# Tuning a nanobody against a DUF4304 protein

The target, a bacterial DUF4304 domain-containing protein: MSPKLAIPPEVRAEVERKIAEFNRKHLRGRAAYTARFRGRYVYVGREVAYDSPAPIFRLTYNGAMDNWDFAIYKYTSERYDPDEWFFPGAGKVDGTVEGALQAGLMAYPI

The starting nanobody: QVQLVESGGGLVQAEGSLRLSCLVSGDLFSIVPVGWYRQAPGKQREFVARIASNGHTSYADSVRGRFTISKDNSKKTLYLQMGSLQPEDTAVYYCRLGWGDRYWGQGTQVTVSS

Here is the predicted structure of the unmutated complex.
Amino acid sequence: MSPKLAIPPEVRAEVERKIAEFNRKHLRGRAAYTARFRGRYVYVGREVAYDSPAPIFRLTYNGAMDNWDFAIYKYTSERYDPDEWFFPGAGKVDGTVEGALQAGLMAYPI
Amino acid sequence: QVQLVESGGGLVQAEGSLRLSCLVSGDLFSIVPVGWYRQAPGKQREFVARIASNGHTSYADSVRGRFTISKDNSKKTLYLQMGSLQPEDTAVYYCRLGWGDRYWGQGTQVTVSS
């Protein structure tokens, strides 16, 4: 697994499609997940109204859409913590973008 | 806290099979994805396979079709069934809980002779 593997444009597009679909189906205008891409990381935040996105979790690309690493954002330490698993929704994390979005919604409800 | 202990490694001839086990203490085993990594001499540690709590599995391309990951929640044990072994599978195999650095086993040696 290469630590320098950048996210290809087609993978970025697929992540954005999955986020848009989740927003439409499950958030329905009450909030919106957004993504910021940096190297092999996807920083996923959530907007409510006009506020800047609040950080929710980070994904790390490992070469496949079913093998994303996950780290929840911890507001107490202001860090993404891949060793933190004691939060509501941890059991939804399965390497997919959809599982991560569900985990984030349970950990940080609207 | 969480402890992970691998076993089942050993010496095997090419085309042979081995089954690795990893016993995991604590309640996270049935919630958090668990997986196998390996490190050959002089190389960086690499991903082998992972199984999530919902049963989803992921495999490195180099082992897909030859290795099978599974787990038994009641025994808190992760398994790796390795078939069609080749010398390039020679490595120390580690089990891992989640994606951080905190939860690694100590490793078990697998040596595949030609």

Residues are numbered sequentially along each chain, not by an antibody scheme. All structures and outcomes here were computed; none was measured in an experiment.

The site was mostly loops, with some strand and helix. It mixed the target's acidic Asp66, Asp69, Asp83 and Asp94 with its hydrophobic Phe70, Trp85, Phe86 and Val93. The nanobody's CDR1 lay against Trp85, Phe86 and Ala90, CDR2 reached Asn67, Asp69, Gly91 and Asp94, and CDR3 met Asp69, Phe70, Pro82, Asp83, Trp85 and Val93.

Each design made one substitution in the reference, the best binder so far, beginning with the starting sequence.

## Design 1: G100K

After G100K, the binder was predicted to bind more loosely. Gly100, in CDR3, had made a backbone-to-backbone hydrogen bond with the target's Pro82. The lysine variant could not be placed with confidence. Glycine allows close approaches and unusual backbone angles, which a long side chain may have prevented.

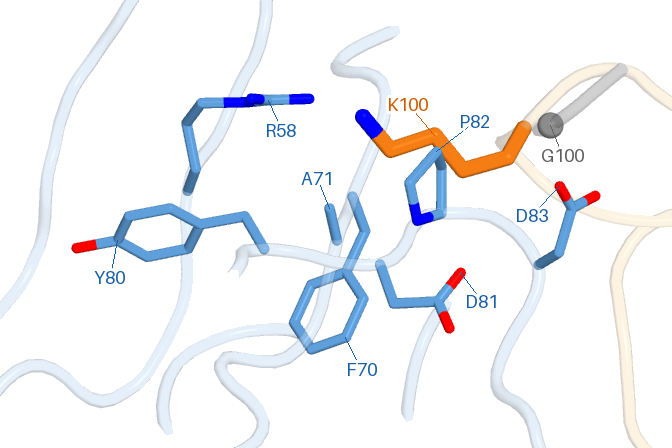
G100K laid onto the earlier pose near the target's Pro82 and Asp83, with the old residue gray, the new one orange and the target blue. Here and below, any dashes link polar atoms that lie close in one sampled model; the text follows the consensus of the predictions, so the two can differ.

## Design 2: G100L

When G100L was introduced, the predicted complex was weaker. No reliable pose emerged to show whether the CDR3 backbone still bonded to the target's Pro82. Leucine is uncharged, so side-chain bulk looked a likelier problem here than charge.

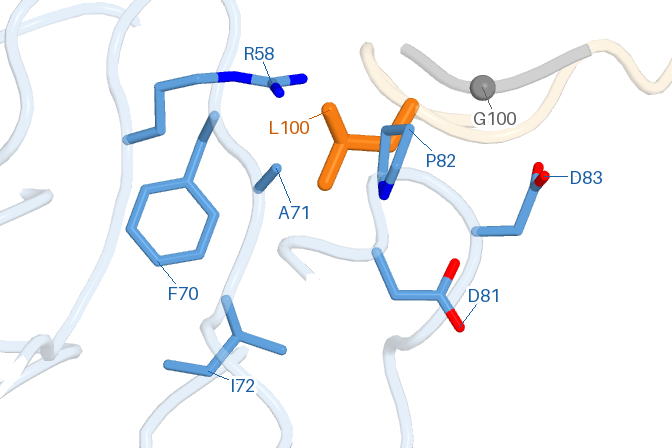
G100L laid onto the earlier pose, with the target's Phe70, Pro82 and Asp83.

## Design 3: H56T

The H56T variant was predicted to bind worse and was dropped. His56, in CDR2, had hydrogen-bonded to the target's Asp94. Threonine can also donate a hydrogen bond but may have been too short to reach, though the variant's position was too uncertain to tell.

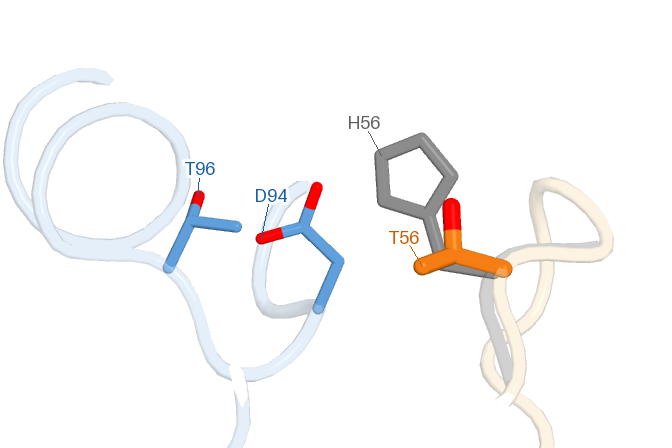
H56T beside the target's Asp94 and Thr96.

## Design 4: N54K

N54K left the modelled hold on the target looser. Asn54, also in CDR2, had made its own hydrogen bond to the target's Asp94. Lysine might seem a natural partner for aspartate, yet it gave no dependable pose. Perhaps a compact amide suited the spacing better than a long, flexible amine.

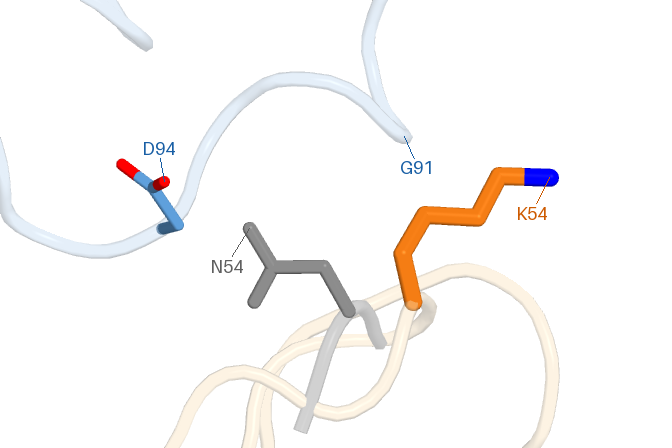
N54K with the target's Gly91 and Asp94.

## Design 5: G100T

With G100T, the predicted affinity fell. The pose was again uncertain, and with it the backbone bond from CDR3 to the target's Pro82. Charged, hydrophobic and small polar replacements had now all lost ground, suggesting that this position needed glycine's small size or backbone freedom.

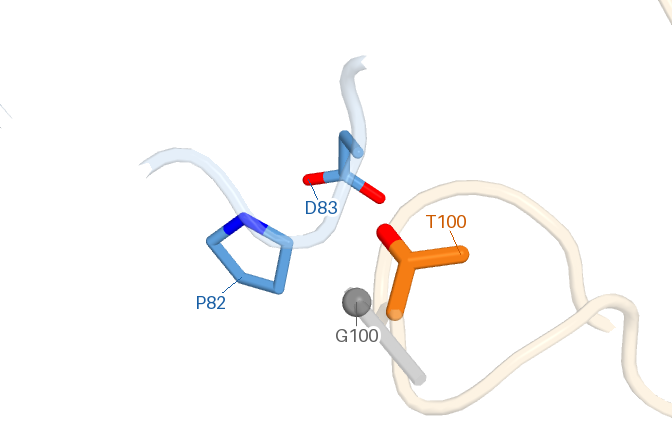
G100T laid onto the earlier pose by the target's Pro82 and Asp83.

## Design 6: G98M

The G98M variant was expected to bind less tightly than the reference. Gly98, in CDR3, had only grazed the target's Trp85. Methionine often sits well against an aromatic ring, but no convincing complex resulted. The apparent gap may have had no room for a side chain.

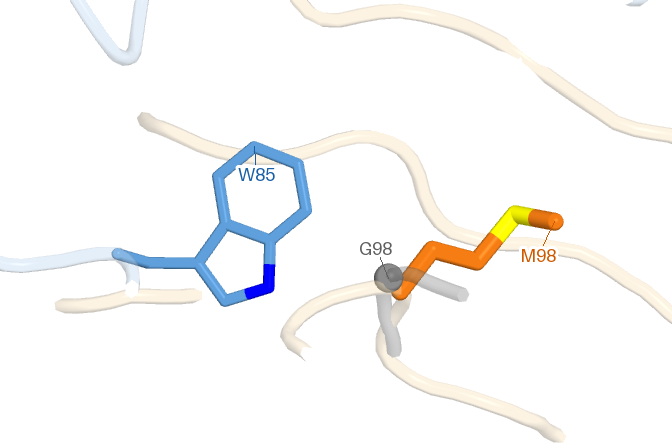
G98M laid onto the earlier pose next to the target's Trp85.

## Design 7: V32M

After V32M, the computed binding was looser. Val32, in CDR1, had rested against the target's Trp85, and the methionine variant had no well-defined placement. Both residues are hydrophobic, so valine's short, branched shape may have been what mattered.

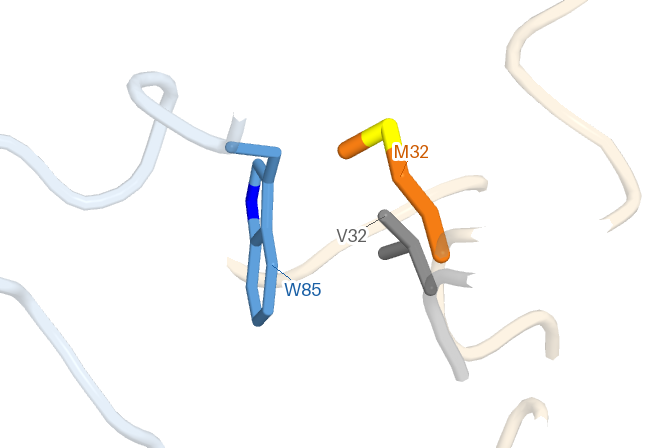
V32M beside the target's Trp85.

## Design 8: S53F

Introducing S53F weakened the modelled complex. Ser53, in CDR2, had hydrogen-bonded to the backbone of the target's Gly91. Phenylalanine has no hydroxyl and is far bulkier. Either difference could have been responsible, and the unreliable pose did not separate them.

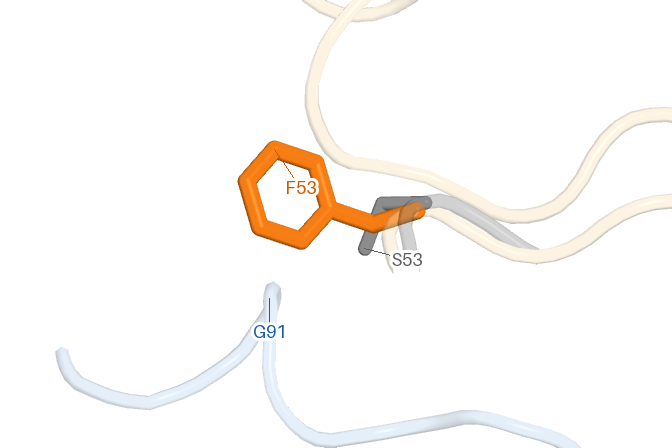
S53F near the target's Gly91.

## Design 9: S58T

The S58T variant was predicted to bind far better and became the reference. Ser58, in CDR2, had only brushed the target's Asp66 and Asn67. Thr58 hydrogen-bonded to the Asp66 backbone and packed against Asn67. Its extra methyl group plausibly added surface while steadying the hydroxyl.

Elsewhere, the binder's Leu28 gained contact with the target's Trp85, and Pro33 with Val93, while Arg50 lost its salt bridge to Asp69. Some of the gain may therefore have come from a broader resettling of the interface.

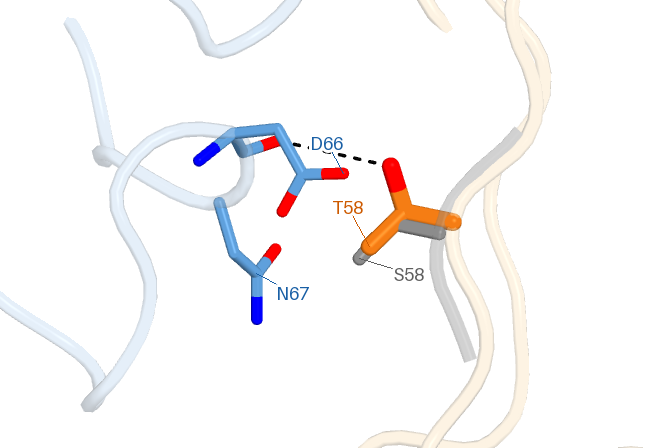
S58T with the target's Asp66 and Asn67.

## Design 10: Y103R

Y103R left the predicted hold far looser than that of the S58T reference. Tyr103, in CDR3, had lightly touched the target's Asp83, Trp85 and Phe86, and the arginine variant could not be positioned reliably. Such light contacts did not explain so large a loss; the ring may have helped support the loop.

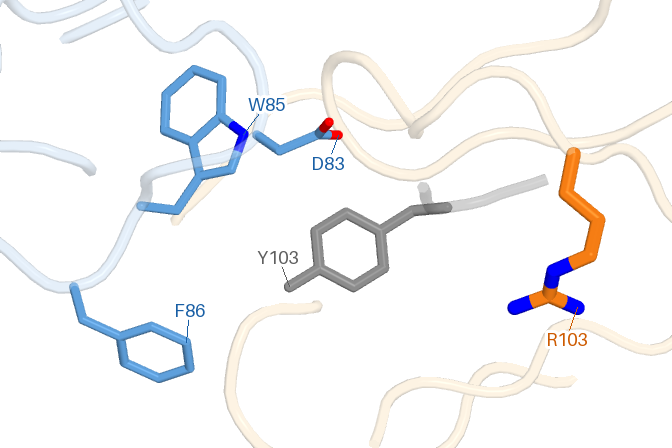
Y103R laid onto the earlier pose with the target's Asp83, Trp85 and Phe86.

## Design 11: S53T

With S53T, the computed affinity fell sharply. Threonine retained a hydroxyl like the one CDR2's Ser53 offered the target's Gly91 backbone, yet no trustworthy pose emerged. Together with the phenylalanine result, this suggested a spot too cramped for even an added methyl group.

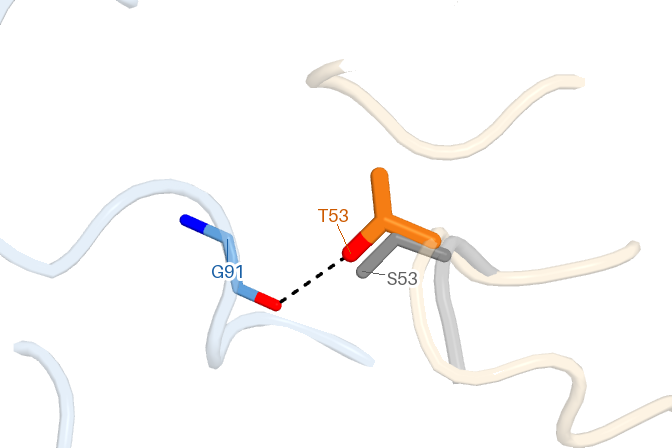
S53T next to the target's Gly91.

## Design 12: A52Y

The A52Y variant was expected to bind more tightly, and it became the reference, carrying S58T along. Ala52, in CDR2, had packed only against the target's Asp94, whereas Tyr52 lay across Val93, Asp94 and Gly95. A flat ring probably covered this loop better than a methyl group could, although the binder's Pro33 lost its contact with Val93.

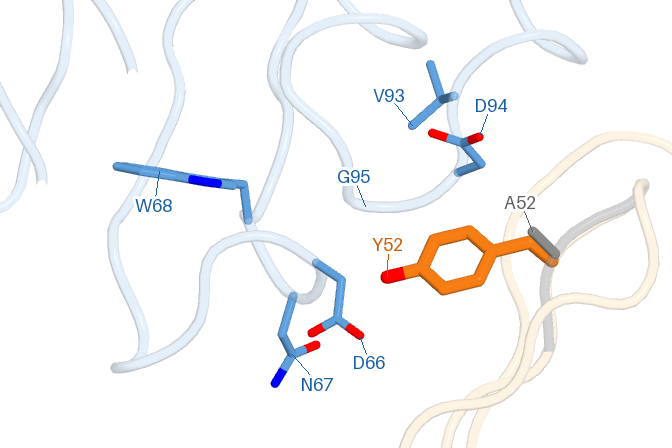
A52Y with the target's Val93, Asp94 and Gly95.

## Design 13: R50K

After R50K, the binder was predicted to bind far more loosely. Arg50, in CDR2, had hydrogen-bonded to the target's Asn67, and the lysine variant's placement was unresolved. Since the positive charge was preserved, arginine's reach or its flat, hydrogen-bonding guanidinium group was probably what counted.

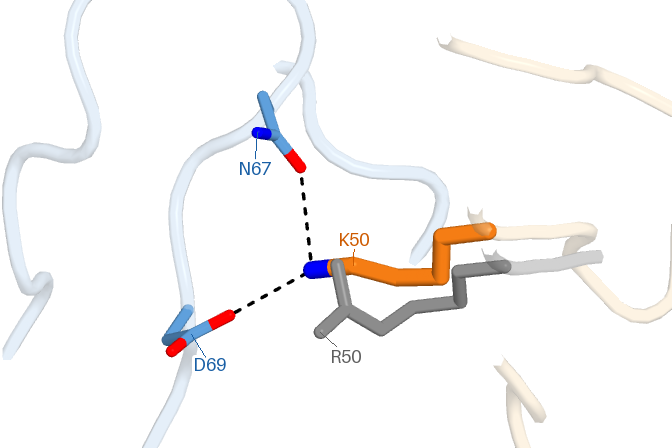
R50K near the target's Asn67 and Asp69.

## Design 14: H56R

When H56R was introduced, the predicted complex was tighter, and this design became the reference, retaining S58T and A52Y. By this stage, CDR2's His56 packed against the target's Asp66 and hydrogen-bonded to the Asp94 backbone. Arg56 kept both interactions and added a salt bridge to Asp66 and a hydrogen bond to its backbone, while the binder's Tyr52 lost contact with Val93. A long, positive side chain seemed suited to spanning these acidic loops, consistent with the earlier loss from the shorter threonine.

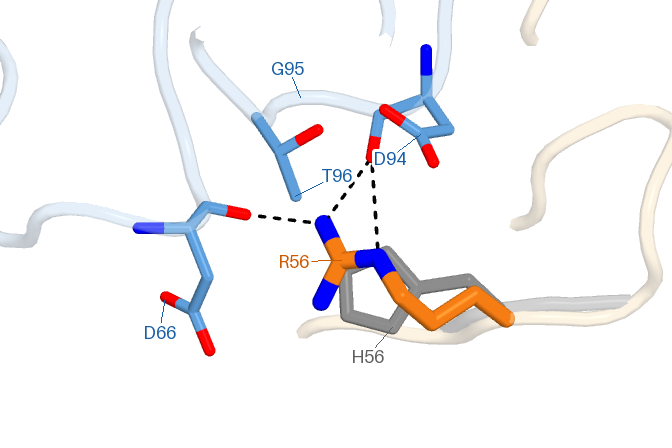
H56R with the target's Asp66, Asp94, Gly95 and Thr96.

## Design 15: P33K

The P33K variant was predicted to bind far worse and was discarded. Pro33, in CDR1, had sat against the target's Trp85, and lysine yielded no credible pose. Swapping a rigid, nonpolar ring for a flexible, charged chain may have disturbed both the packing and the loop's shape.

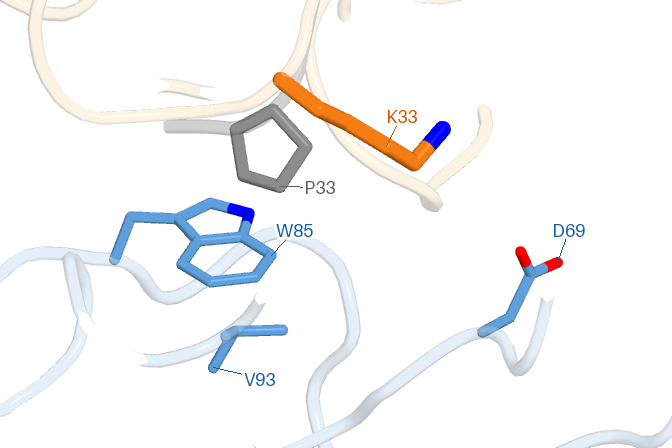
P33K among the target's Asp69, Trp85 and Val93.

## Design 16: W99V

W99V left the modelled hold far looser. Trp99, in CDR3, had hydrogen-bonded to the target's Asp69 and packed against Asp69, Phe70, Trp85 and Val93. Val99 retained only the packing on Asp69. Tryptophan's broad ring and NH group apparently served both the hydrophobic and acidic parts of this patch, and valine could replace neither.

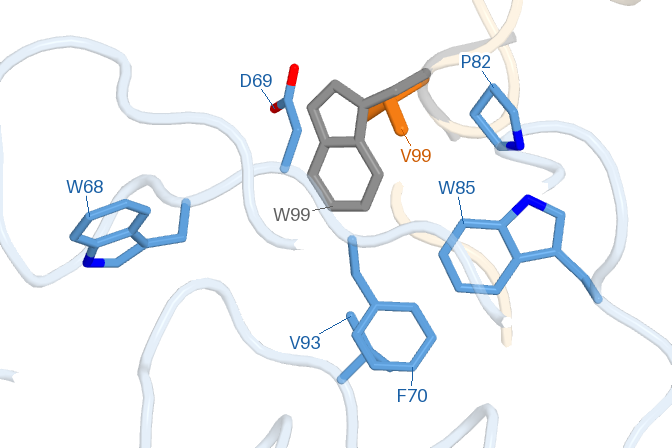
W99V with the target's Asp69, Phe70, Trp85 and Val93.

## Design 17: G98Y

With G98Y, the predicted affinity dropped steeply. CDR3's Gly98 had barely met the target's Trp85, and adding an aromatic ring gave no secure pose in which to look for stacking. As with methionine, crowding or a distorted loop was a plausible cause.

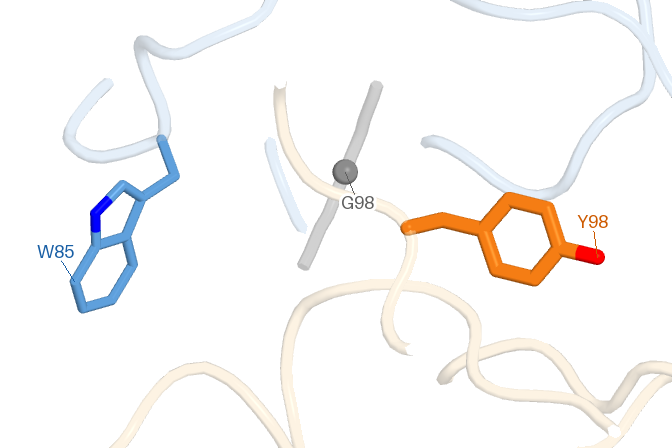
G98Y beside the target's Trp85.

## Design 18: Y52R

The Y52R variant was expected to bind far less tightly than the reference. Tyr52, in CDR2, had lain against the target's Asp94 and Gly95, whereas the arginine variant could not be docked with confidence. Since neutral alanine had served and tyrosine had done better, this position seemed to favor packing over charge, despite the neighboring aspartate.

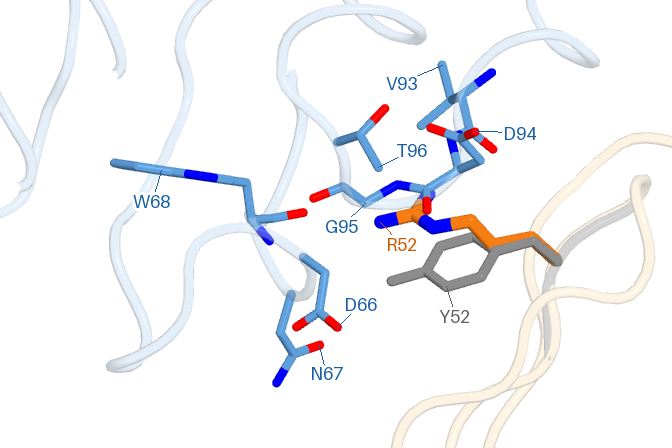
Y52R laid onto the earlier pose with the target's Asp66, Val93, Asp94 and Gly95.

## The final design and what the target wants

The best binder was design 14, which combined S58T, A52Y and H56R, all in CDR2. It was predicted to bind far better than the start, with a confidently modelled interface.

Its sequence: QVQLVESGGGLVQAEGSLRLSCLVSGDLFSIVPVGWYRQAPGKQREFVARIYSNGRTTYADSVRGRFTISKDNSKKTLYLQMGSLQPEDTAVYYCRLGWGDRYWGQGTQVTVSS

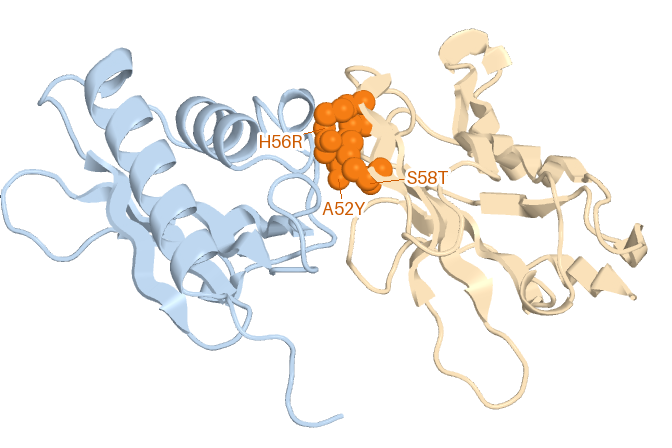
The whole final complex, with the target pale blue, the binder pale orange and the side chains that differ from the start as orange spheres.

Around the target's Trp85, the predictions favored keeping the original packing: compact, nonpolar Val32 and Pro33, and a large Trp99 that also hydrogen-bonded to Asp69. The binder's Leu28 and Ile31 extended this surface to the target's Phe86 and Ala90, but were never varied. In CDR3, glycine was preferred at 98 and 100 and tyrosine at 103, while the backbone of residues 100 to 102 bonded to the target's Pro82 and Asp83.

In CDR2, the predictions favored Arg50 for the target's Asn67, an aromatic Tyr52 over Asp94 and Gly95, a small Ser53 at Gly91, a neutral Asn54 at Asp94, and a long, positive Arg56 bridging Asp66 and Asp94. Threonine was preferred at 58, although its contacts were no longer prominent in the final model.

They argued against adding bulk at binder positions 32, 53, 98 and 100, shrinking 56 or 99, and treating lysine as a stand-in for Arg50. Nor did this acidic site welcome positive charge everywhere: introducing it lowered predicted binding at 33, 52, 54, 100 and 103, and helped only at 56, where it formed a salt bridge with the target's Asp66.